# Substitutions in a minibinder against a bacterial cupin

The target was a cupin from Pseudomonadota, possibly a single domain of a larger protein. Its binding site comprised short stretches of strand and the adjoining loops.

Target sequence: MNQHKPPVAIHAHQAAARSKPSNYPEPFASRMSGRVIRPLGEVFGLSNFGVNLLSLAPGAVSALRHAHLRQDEFVYVLAGAPTLVTAVGETVLAPGMCAGFRAGSGDAHMLVNHSDHECLCLVVGDRTAGDQASYPDDDIAARLGEDGRWLFTHKDGEPY

Starting binder sequence: VKRNPNGFTLPFLKQERKSLRAILREVRQGKGGLDPEEREKRIKRLQRLIRIVNAQIREVEAQ

Predicted complex (target, then binder):
């Protein structure tokens, strides 16, 4: 990172989008088409939690359905009607609605945009070290490395 | 919420066990197109992981 001072404030939609479309290995990376992530917290050098502006085109998903071991996650809908998918079913959300996913609860979740309009959400997650993610619907496991990067394998530990 | 010494919780472990069991069933049924030797290796690794997860569940339940 260069050492320029962060701006005082910005319009969130003007933050740079994450250049890499997904950190998932194939075949999962291709399933993230139509998702745009703008890492707002990084604009201000925040390190204790992540704050992202998430945009979902029609048909896009926020992530594979997952639950975190150590990191809380929170979602707030800014625009559109994303569908929240959990083990208990699907819930259509609206602007002003929010949801939280307590670390270790096993409450695996994702957002899907079933509408014909773009959705916009604020997604907040802490950065507690030593995290893992469980993916009930896919043969993938994720561990947070000491360098802050997610490492992905098959559930039996085989590399992708 | 109760955690084992490695930080695992009971709901997380139970979801992982369910997922591992589902994958084991799929591999035994021939999904993924693995040759017999590779399929056997994956079955053995999945069975070992399920045993490990079961032990971790017992640890959390005993607290």
């Amino acid at each position: 990172m260069n050492q320029h001072k962060p701006p005082v404030a910005i319009h969130a939609h003007q933050a740079a989008a994450r250049s890499k479309p997904s950190n998932y290995p194939e075949p999962f990376a291709s399933r993230m088409s139509g998702r745009v992530i703008r890492p707002l917290g990084e604009v201000f050098g925040l390190s204790n939690f992540g704050v992202n502006l998430l945009s979902l085109a029609p048909g896009a998903v926020s992530a594979l359905r997952h639950a975190h071991l150590r990191q809380d996650e929170f979602v707030y809908v800014l625009a559109g009607a994303p569908t929240l998918v959990t083990a208990v079913g699907e819930t259509v959300l609206a602007p002003g609605m929010c949801a939280g996913f307590r670390a270790g609860s096993g409450d695996a979740h994702m957002l899907v945009n079933h509408s014909d309009h773009e959705c916009l959400c604020l997604v907040v997650g802490d950065r507690t070290a030593g995290d893992q993610a469980s993916y009930p619907d896919d043969d993938i496991a994720a561990r947070l490395g000491e360098d802050g990067r997610w490492l992905f394998t098959h559930k039996d530990g085989e590399p992708y | 919420v109760k955690r084992n010494p490695n930080g695992f919780t009971l709901p997380f472990l139970k979801q992982e066990r369910k997922s591992l069991r589902a994958i084991l069933r799929e591999v035994r049924q021939g999904k993924g197109g693995l040759d017999p030797e590779e399929r056997e290796k994956r079955i053995k690794r999945l069975q070992r992981l399920i045993r490990i997860v079961n032990a971790q569940i017992r640890e959390v339940e005993a607290q």

The 63-residue binder set an N-terminal loop and the start of helix 1 against target Leu69, Gly104 to Gly106, Gln132 and Ser134. Later turns of helix 1, together with helix 2, faced a charged patch formed by target Asp139, Lys155, Asp156 and Glu158.

All structures and binding outcomes were computed, not measured. Each variant was made from the current lead, the best binder up to that point.

## Glutamine in place of Glu16

Glutamine in place of Glu16 was predicted to be unfavorable for binding. In helix 1, Glu16 had hydrogen-bonded to target Ser134 and formed a salt bridge with Lys155. The variant could not be placed reliably on the target. Glutamine is similar in size but neutral, which suggested that the charge mattered.

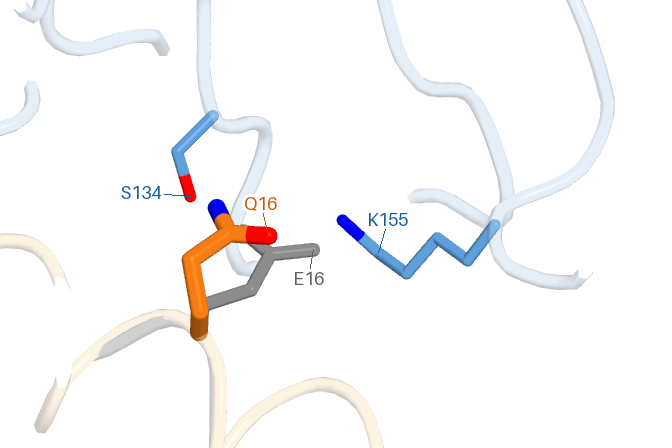
Glutamine (orange) in place of Glu16 (gray), overlaid on the earlier pose, with target Ser134 and Lys155 (blue). Each close-up shows one of several predicted models, with close polar atoms joined by dashes; the text follows the consensus of the predictions, so the two can differ.

## Glutamate in place of Ile23

Introducing glutamate in place of Ile23 loosened the modelled grip on the target. This helix 1 isoleucine had rested against target Asp139 and Lys155. No dependable binding mode emerged, possibly because Asp139 repelled the new carboxylate.

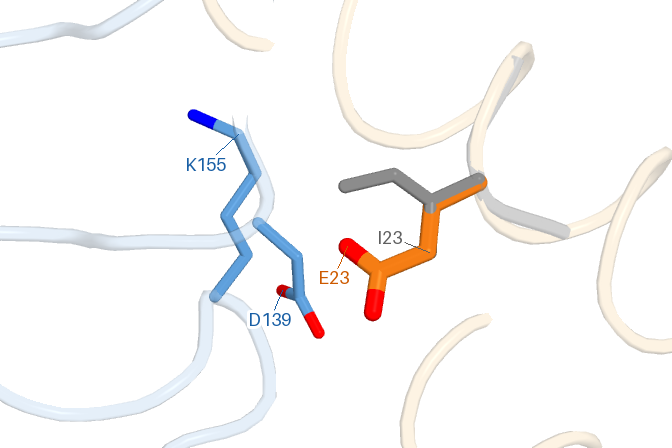
Glutamate in place of Ile23, overlaid on the earlier pose, with target Asp139 and Lys155.

## Tryptophan in place of Arg42

With tryptophan in place of Arg42, binding was expected to be poorer. From helix 2, arginine had formed salt bridges with target Asp139 and Asp156 and a hydrogen bond with His154. The variant's placement was uncertain, but a bulky neutral ring probably suited these acids poorly.

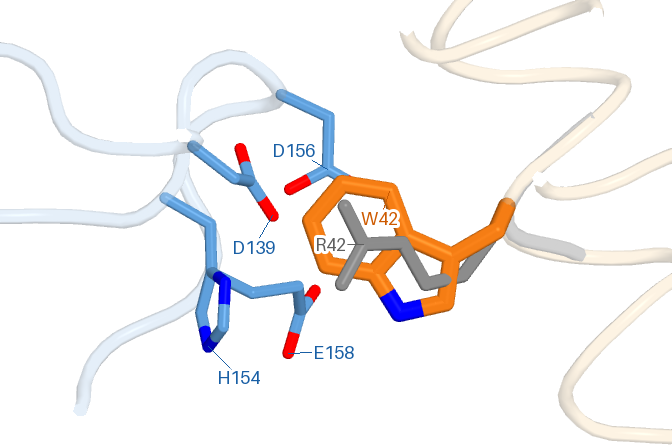
Tryptophan in place of Arg42, overlaid on the earlier pose, with target Asp139, His154 and Asp156.

## Leucine in place of Glu16

Predicted binding with leucine in place of Glu16 was worse than that of the current lead. The complex was poorly defined, and leucine's hydrocarbon side chain could supply neither the hydrogen bond to target Ser134 nor the salt bridge to Lys155.

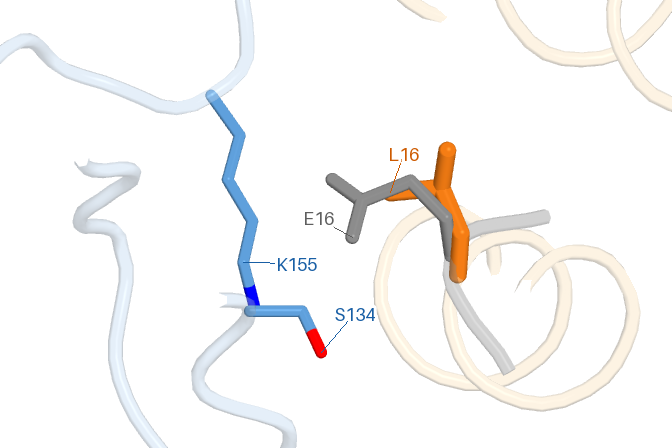
Leucine in place of Glu16, with target Ser134 and Lys155.

## Phenylalanine in place of Arg45

Phenylalanine in place of Arg45 was computed to be unfavorable. This helix 2 arginine had lain against target Asp156 and Glu158, pairing with their charges. The variant had no reliable orientation, plausibly because an aromatic ring could not complement the acidic loop.

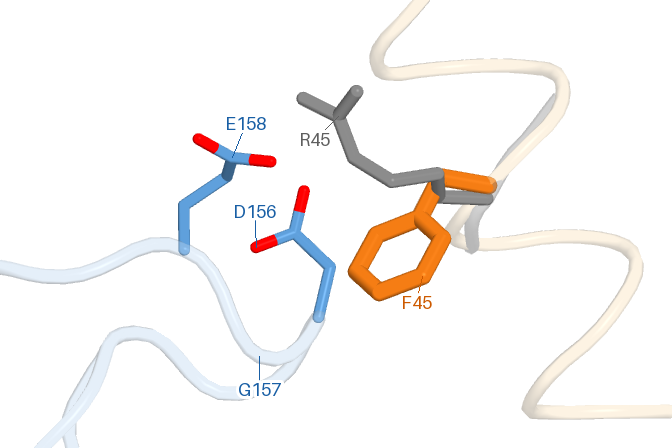
Phenylalanine in place of Arg45, overlaid on the earlier pose, with target Asp156 and Glu158.

## Lysine in place of Glu16

Putting lysine in place of Glu16 weakened the predicted hold on the target. New contacts could not be assigned, but the charge reversal presumably turned attraction to target Lys155 into repulsion.

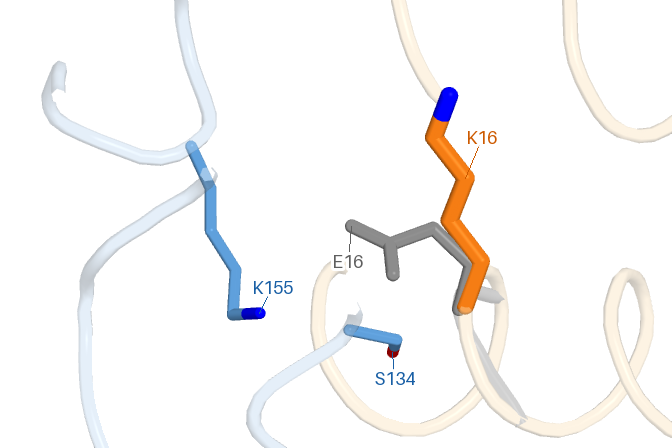
Lysine in place of Glu16, overlaid on the earlier pose, with target Ser134 and Lys155.

## Isoleucine in place of Gln15 and glutamine in place of Glu16

With isoleucine in place of Gln15 and glutamine in place of Glu16, poorer binding was expected. Gln15, in helix 1, had touched target Gly106 and Pro136 and hydrogen-bonded to Ser134. No trustworthy complex was obtained. Glutamine at position 16 had already been unfavorable alone, so isoleucine's effect could not be judged.

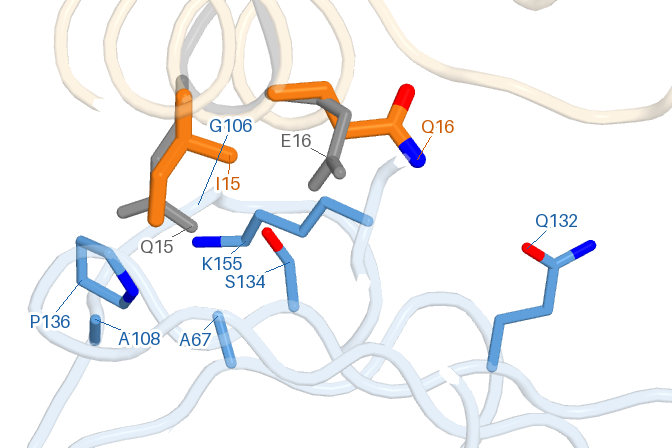
Isoleucine in place of Gln15 and glutamine in place of Glu16, with target Gly106, Ser134, Pro136 and Lys155.

## Isoleucine in place of Gln15

Predicted binding with isoleucine in place of Gln15 alone was far better than that of the current lead, still the starting design. Isoleucine gave up the hydrogen bond to target Ser134 and the contact with Pro136, settling against Gly106 and Ser134, while binder Phe12 gained contact with target Ala133. Close nonpolar packing apparently outweighed the lost bond. The substitution was carried forward.

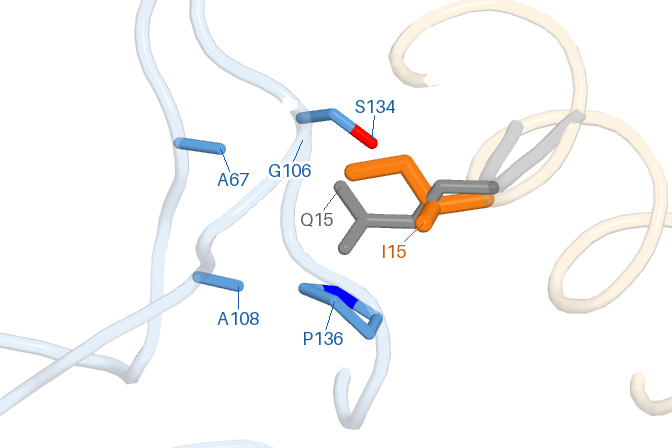
Isoleucine in place of Gln15, with target Gly106, Ser134 and Pro136.

## Isoleucine in place of Ser19 and glutamate in place of Leu49

Isoleucine in place of Ser19 with glutamate in place of Leu49 was predicted to be strongly unfavorable. Ser19, in helix 1, had contacted target Pro136 and hydrogen-bonded to Lys155, while Leu49, in helix 2, had touched target Asp156. The variant's position was unresolved. Crowding or the lost hydroxyl at position 19, or an acid beside Asp156, could each have contributed.

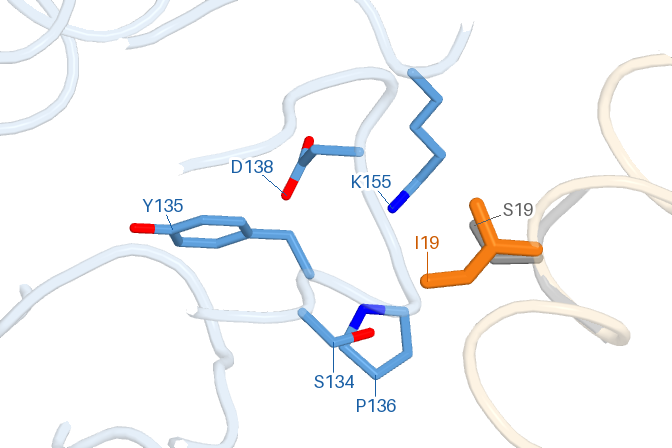
Isoleucine in place of Ser19, overlaid on the earlier pose, with target Pro136 and Lys155.

## Tryptophan in place of Phe12 and arginine in place of Glu26

Introducing tryptophan in place of Phe12 and arginine in place of Glu26, both in helix 1, improved the modelled grip. Tryptophan kept phenylalanine's contacts with target Leu69 and Gln132 to Ser134, exchanged His68 for Ala67 and Gly104, and donated a hydrogen bond to the Ala67 backbone. Position 26 made no persistent target contact before or after. The larger, hydrogen-bonding ring was thus the likelier cause, although it was not tested alone. Both substitutions were retained.

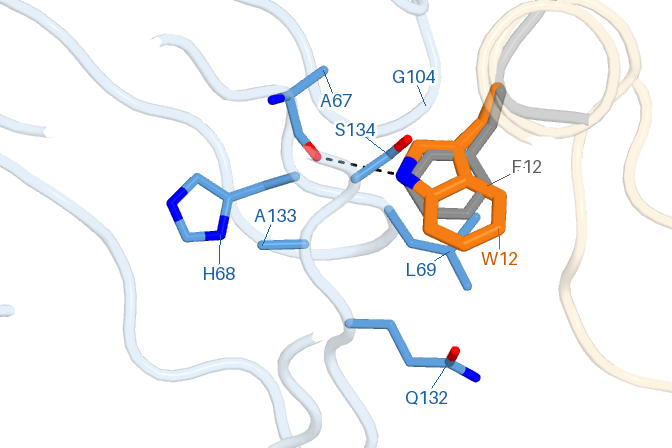
Tryptophan in place of Phe12, with target Ala67, Leu69, Gly104 and Gln132 to Ser134.

## Serine in place of Thr9 and valine in place of Ile15

With serine in place of Thr9 and valine in place of Ile15, binding was expected to be much poorer. In the binder's loop, serine preserved the hydrogen bond to the target Gly104 backbone. Valine still touched target Gly106 but traded Ser134 for Pro136. Binder Trp12 lost target Ala133, although binder Arg3 gained a hydrogen bond to the target Ala103 backbone. Either smaller side chain may have loosened the packing.

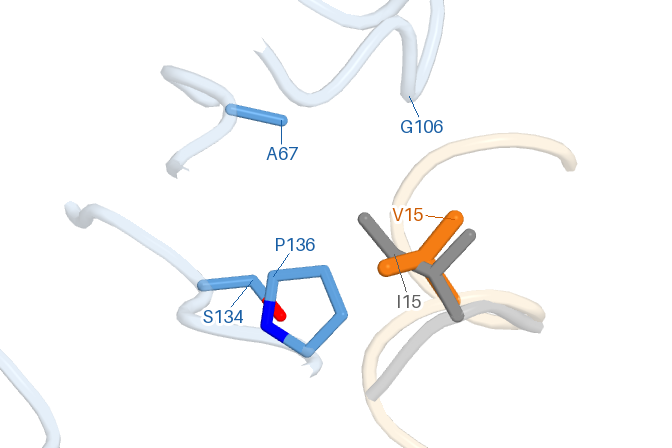
Valine in place of Ile15, with target Gly106, Ser134 and Pro136.

## Alanine in place of Pro11

Computed binding with alanine in place of Pro11 was worse than that of the current lead. Alanine still touched target Ser105, but neighboring Trp12 lost its hydrogen bond to target Ala67 and its packing against Ala67 and Ala133. Proline's rigidity at the start of helix 1 may have helped position the tryptophan.

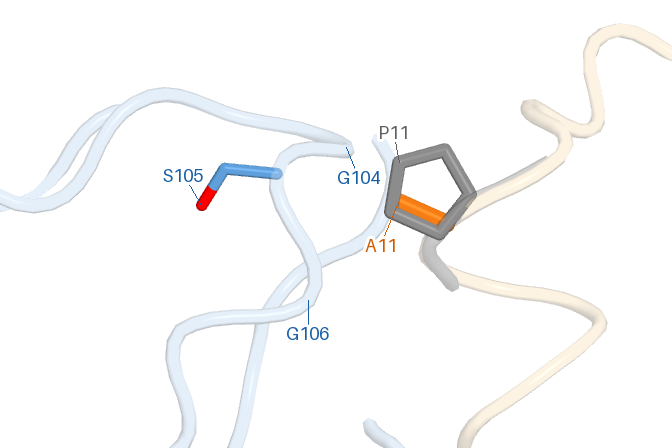
Alanine in place of Pro11, with target Gly104, Ser105 and Gly106.

## Alanine in place of Phe8 and phenylalanine in place of Leu46

Alanine in place of Phe8 with phenylalanine in place of Leu46 was predicted to be highly unfavorable. Loop residue Phe8 had covered target Leu69 and Gln132, whereas alanine only grazed Leu69. Binder Arg3 and Trp12 also lost their hydrogen bonds to the target backbone. In helix 2, Phe46 kept target Asp156 and added Lys155. The losses clustered around the missing ring, implicating position 8 without isolating it.

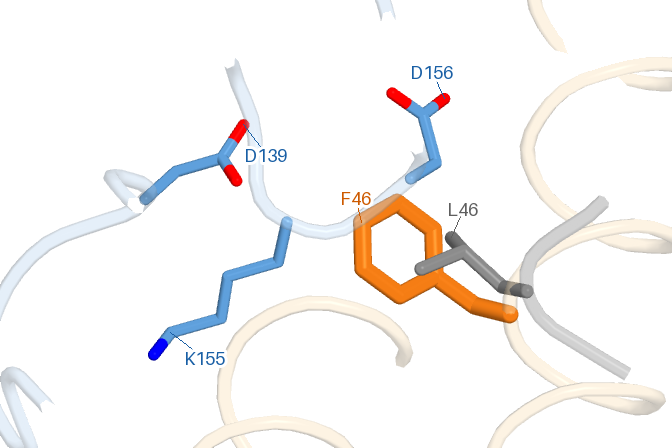
Phenylalanine in place of Leu46, with target Asp139, Lys155 and Asp156.

## Tyrosine in place of Glu16 and glutamine in place of Arg45

Putting tyrosine in place of Glu16 and glutamine in place of Arg45 greatly loosened the predicted grip. No convincing binding mode remained, probably because neutral side chains could not replace the salt bridges to target Lys155, Asp156 and Glu158.

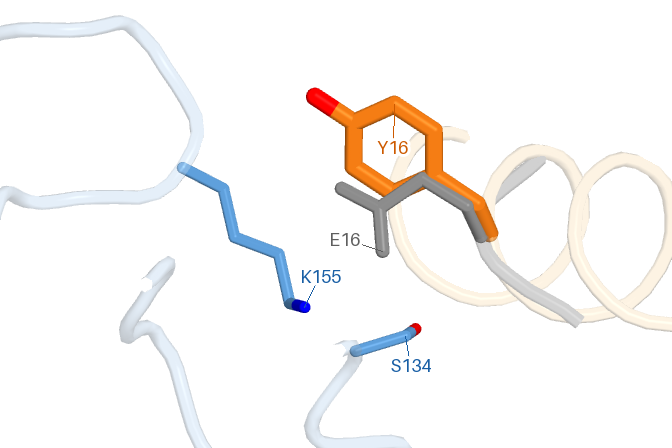
Tyrosine in place of Glu16, overlaid on the earlier pose, with target Ser134 and Lys155.

## Glutamine in place of Leu49

With glutamine in place of Leu49, binding was expected to be better. Like leucine, glutamine lay against target Asp156, and binder Glu16 now also packed against target Ser134. A neutral polar group may have suited the acidic surface, although the contacts offered little explanation. This variant became the current lead.

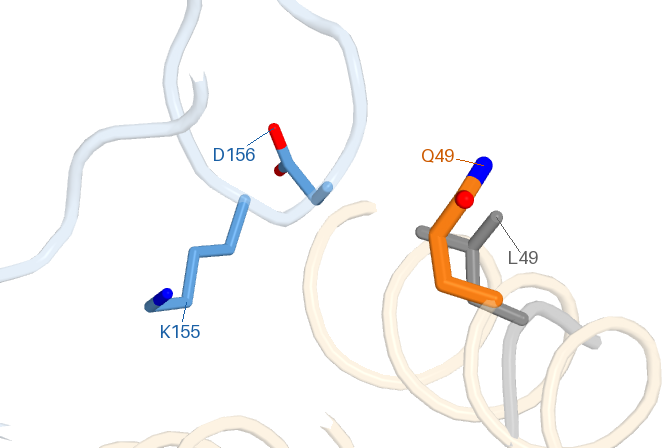
Glutamine in place of Leu49, with target Lys155 and Asp156.

## Leucine in place of Phe8 and lysine in place of Leu46

Modelled binding with leucine in place of Phe8 and lysine in place of Leu46 was far worse than that of the current lead. Leu8 scarcely reached target Leu69 and Gln132, and binder Trp12 lost target Gly104. Position 46 left target Asp156 for a salt bridge with Asp139, apparently at the expense of binder Arg42. Binder Gln49 gained a hydrogen bond to the target Lys155 backbone, while Glu16 lost its packing against target Ser134. Either substitution could have been responsible.

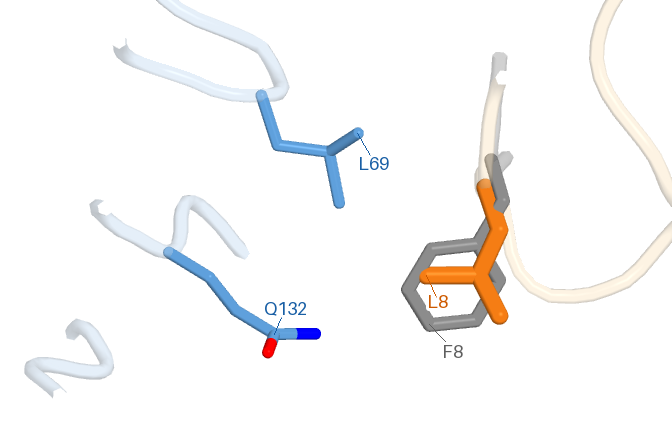
Leucine in place of Phe8, with target Leu69 and Gln132.

## Phenylalanine in place of Leu20

Phenylalanine in place of Leu20 was predicted to be unfavorable. This helix 1 position still touched target Lys155, but binder Glu16 lost its salt bridge to that lysine and its packing against Ser134. Binder Ser19 also lost a hydrogen bond to the target Pro136 backbone. The larger ring seemed to disturb its polar neighbors.

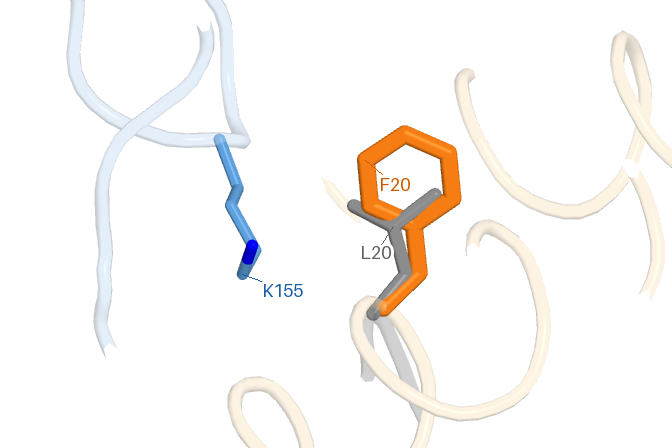
Phenylalanine in place of Leu20, with target Lys155.

## The final design and the target's preferences

The best design carried Trp12, Ile15, Arg26 and Gln49. It was predicted to bind far better than the starting design, with a confidently modelled interface.

Final binder sequence: VKRNPNGFTLPWLKIERKSLRAILRRVRQGKGGLDPEEREKRIKRLQRQIRIVNAQIREVEAQ

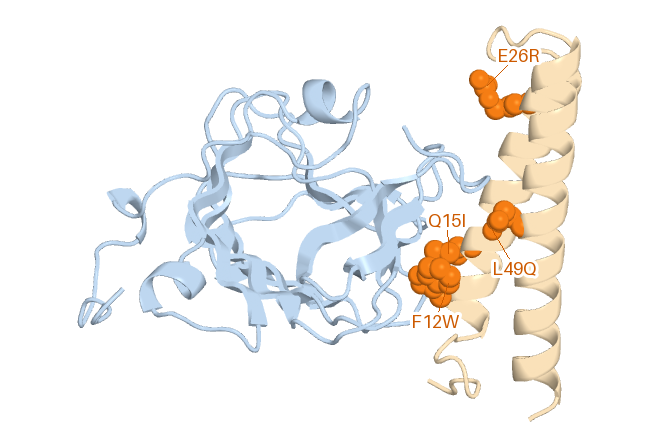
The final complex, with the target pale blue, the binder pale orange and the substituted side chains as orange spheres.

Around target Leu69, Gly106 and Gln132 to Ser134, the predictions favored close packing by substantial side chains: phenylalanine at binder position 8, tryptophan at 12 and isoleucine at 15, supported by proline at 11. Single substitutions backed the choices at 11 and 15, whereas those at 8 and 12 were inferred from paired changes.

At the charged patch, they favored complementary charges, with binder Glu16 facing target Lys155, and binder Arg42 and Arg45 facing target Asp139, Asp156 and Glu158. Nearby binder positions did best with aliphatic residues at 20 and 23, neutral glutamine at 49 and, less certainly, serine at 19 and leucine at 46.

The predictions argued against removing or reversing those charges, placing acids beside the target's aspartates, adding aromatic bulk next to target Lys155, and shrinking the side chains at binder positions 8 and 15.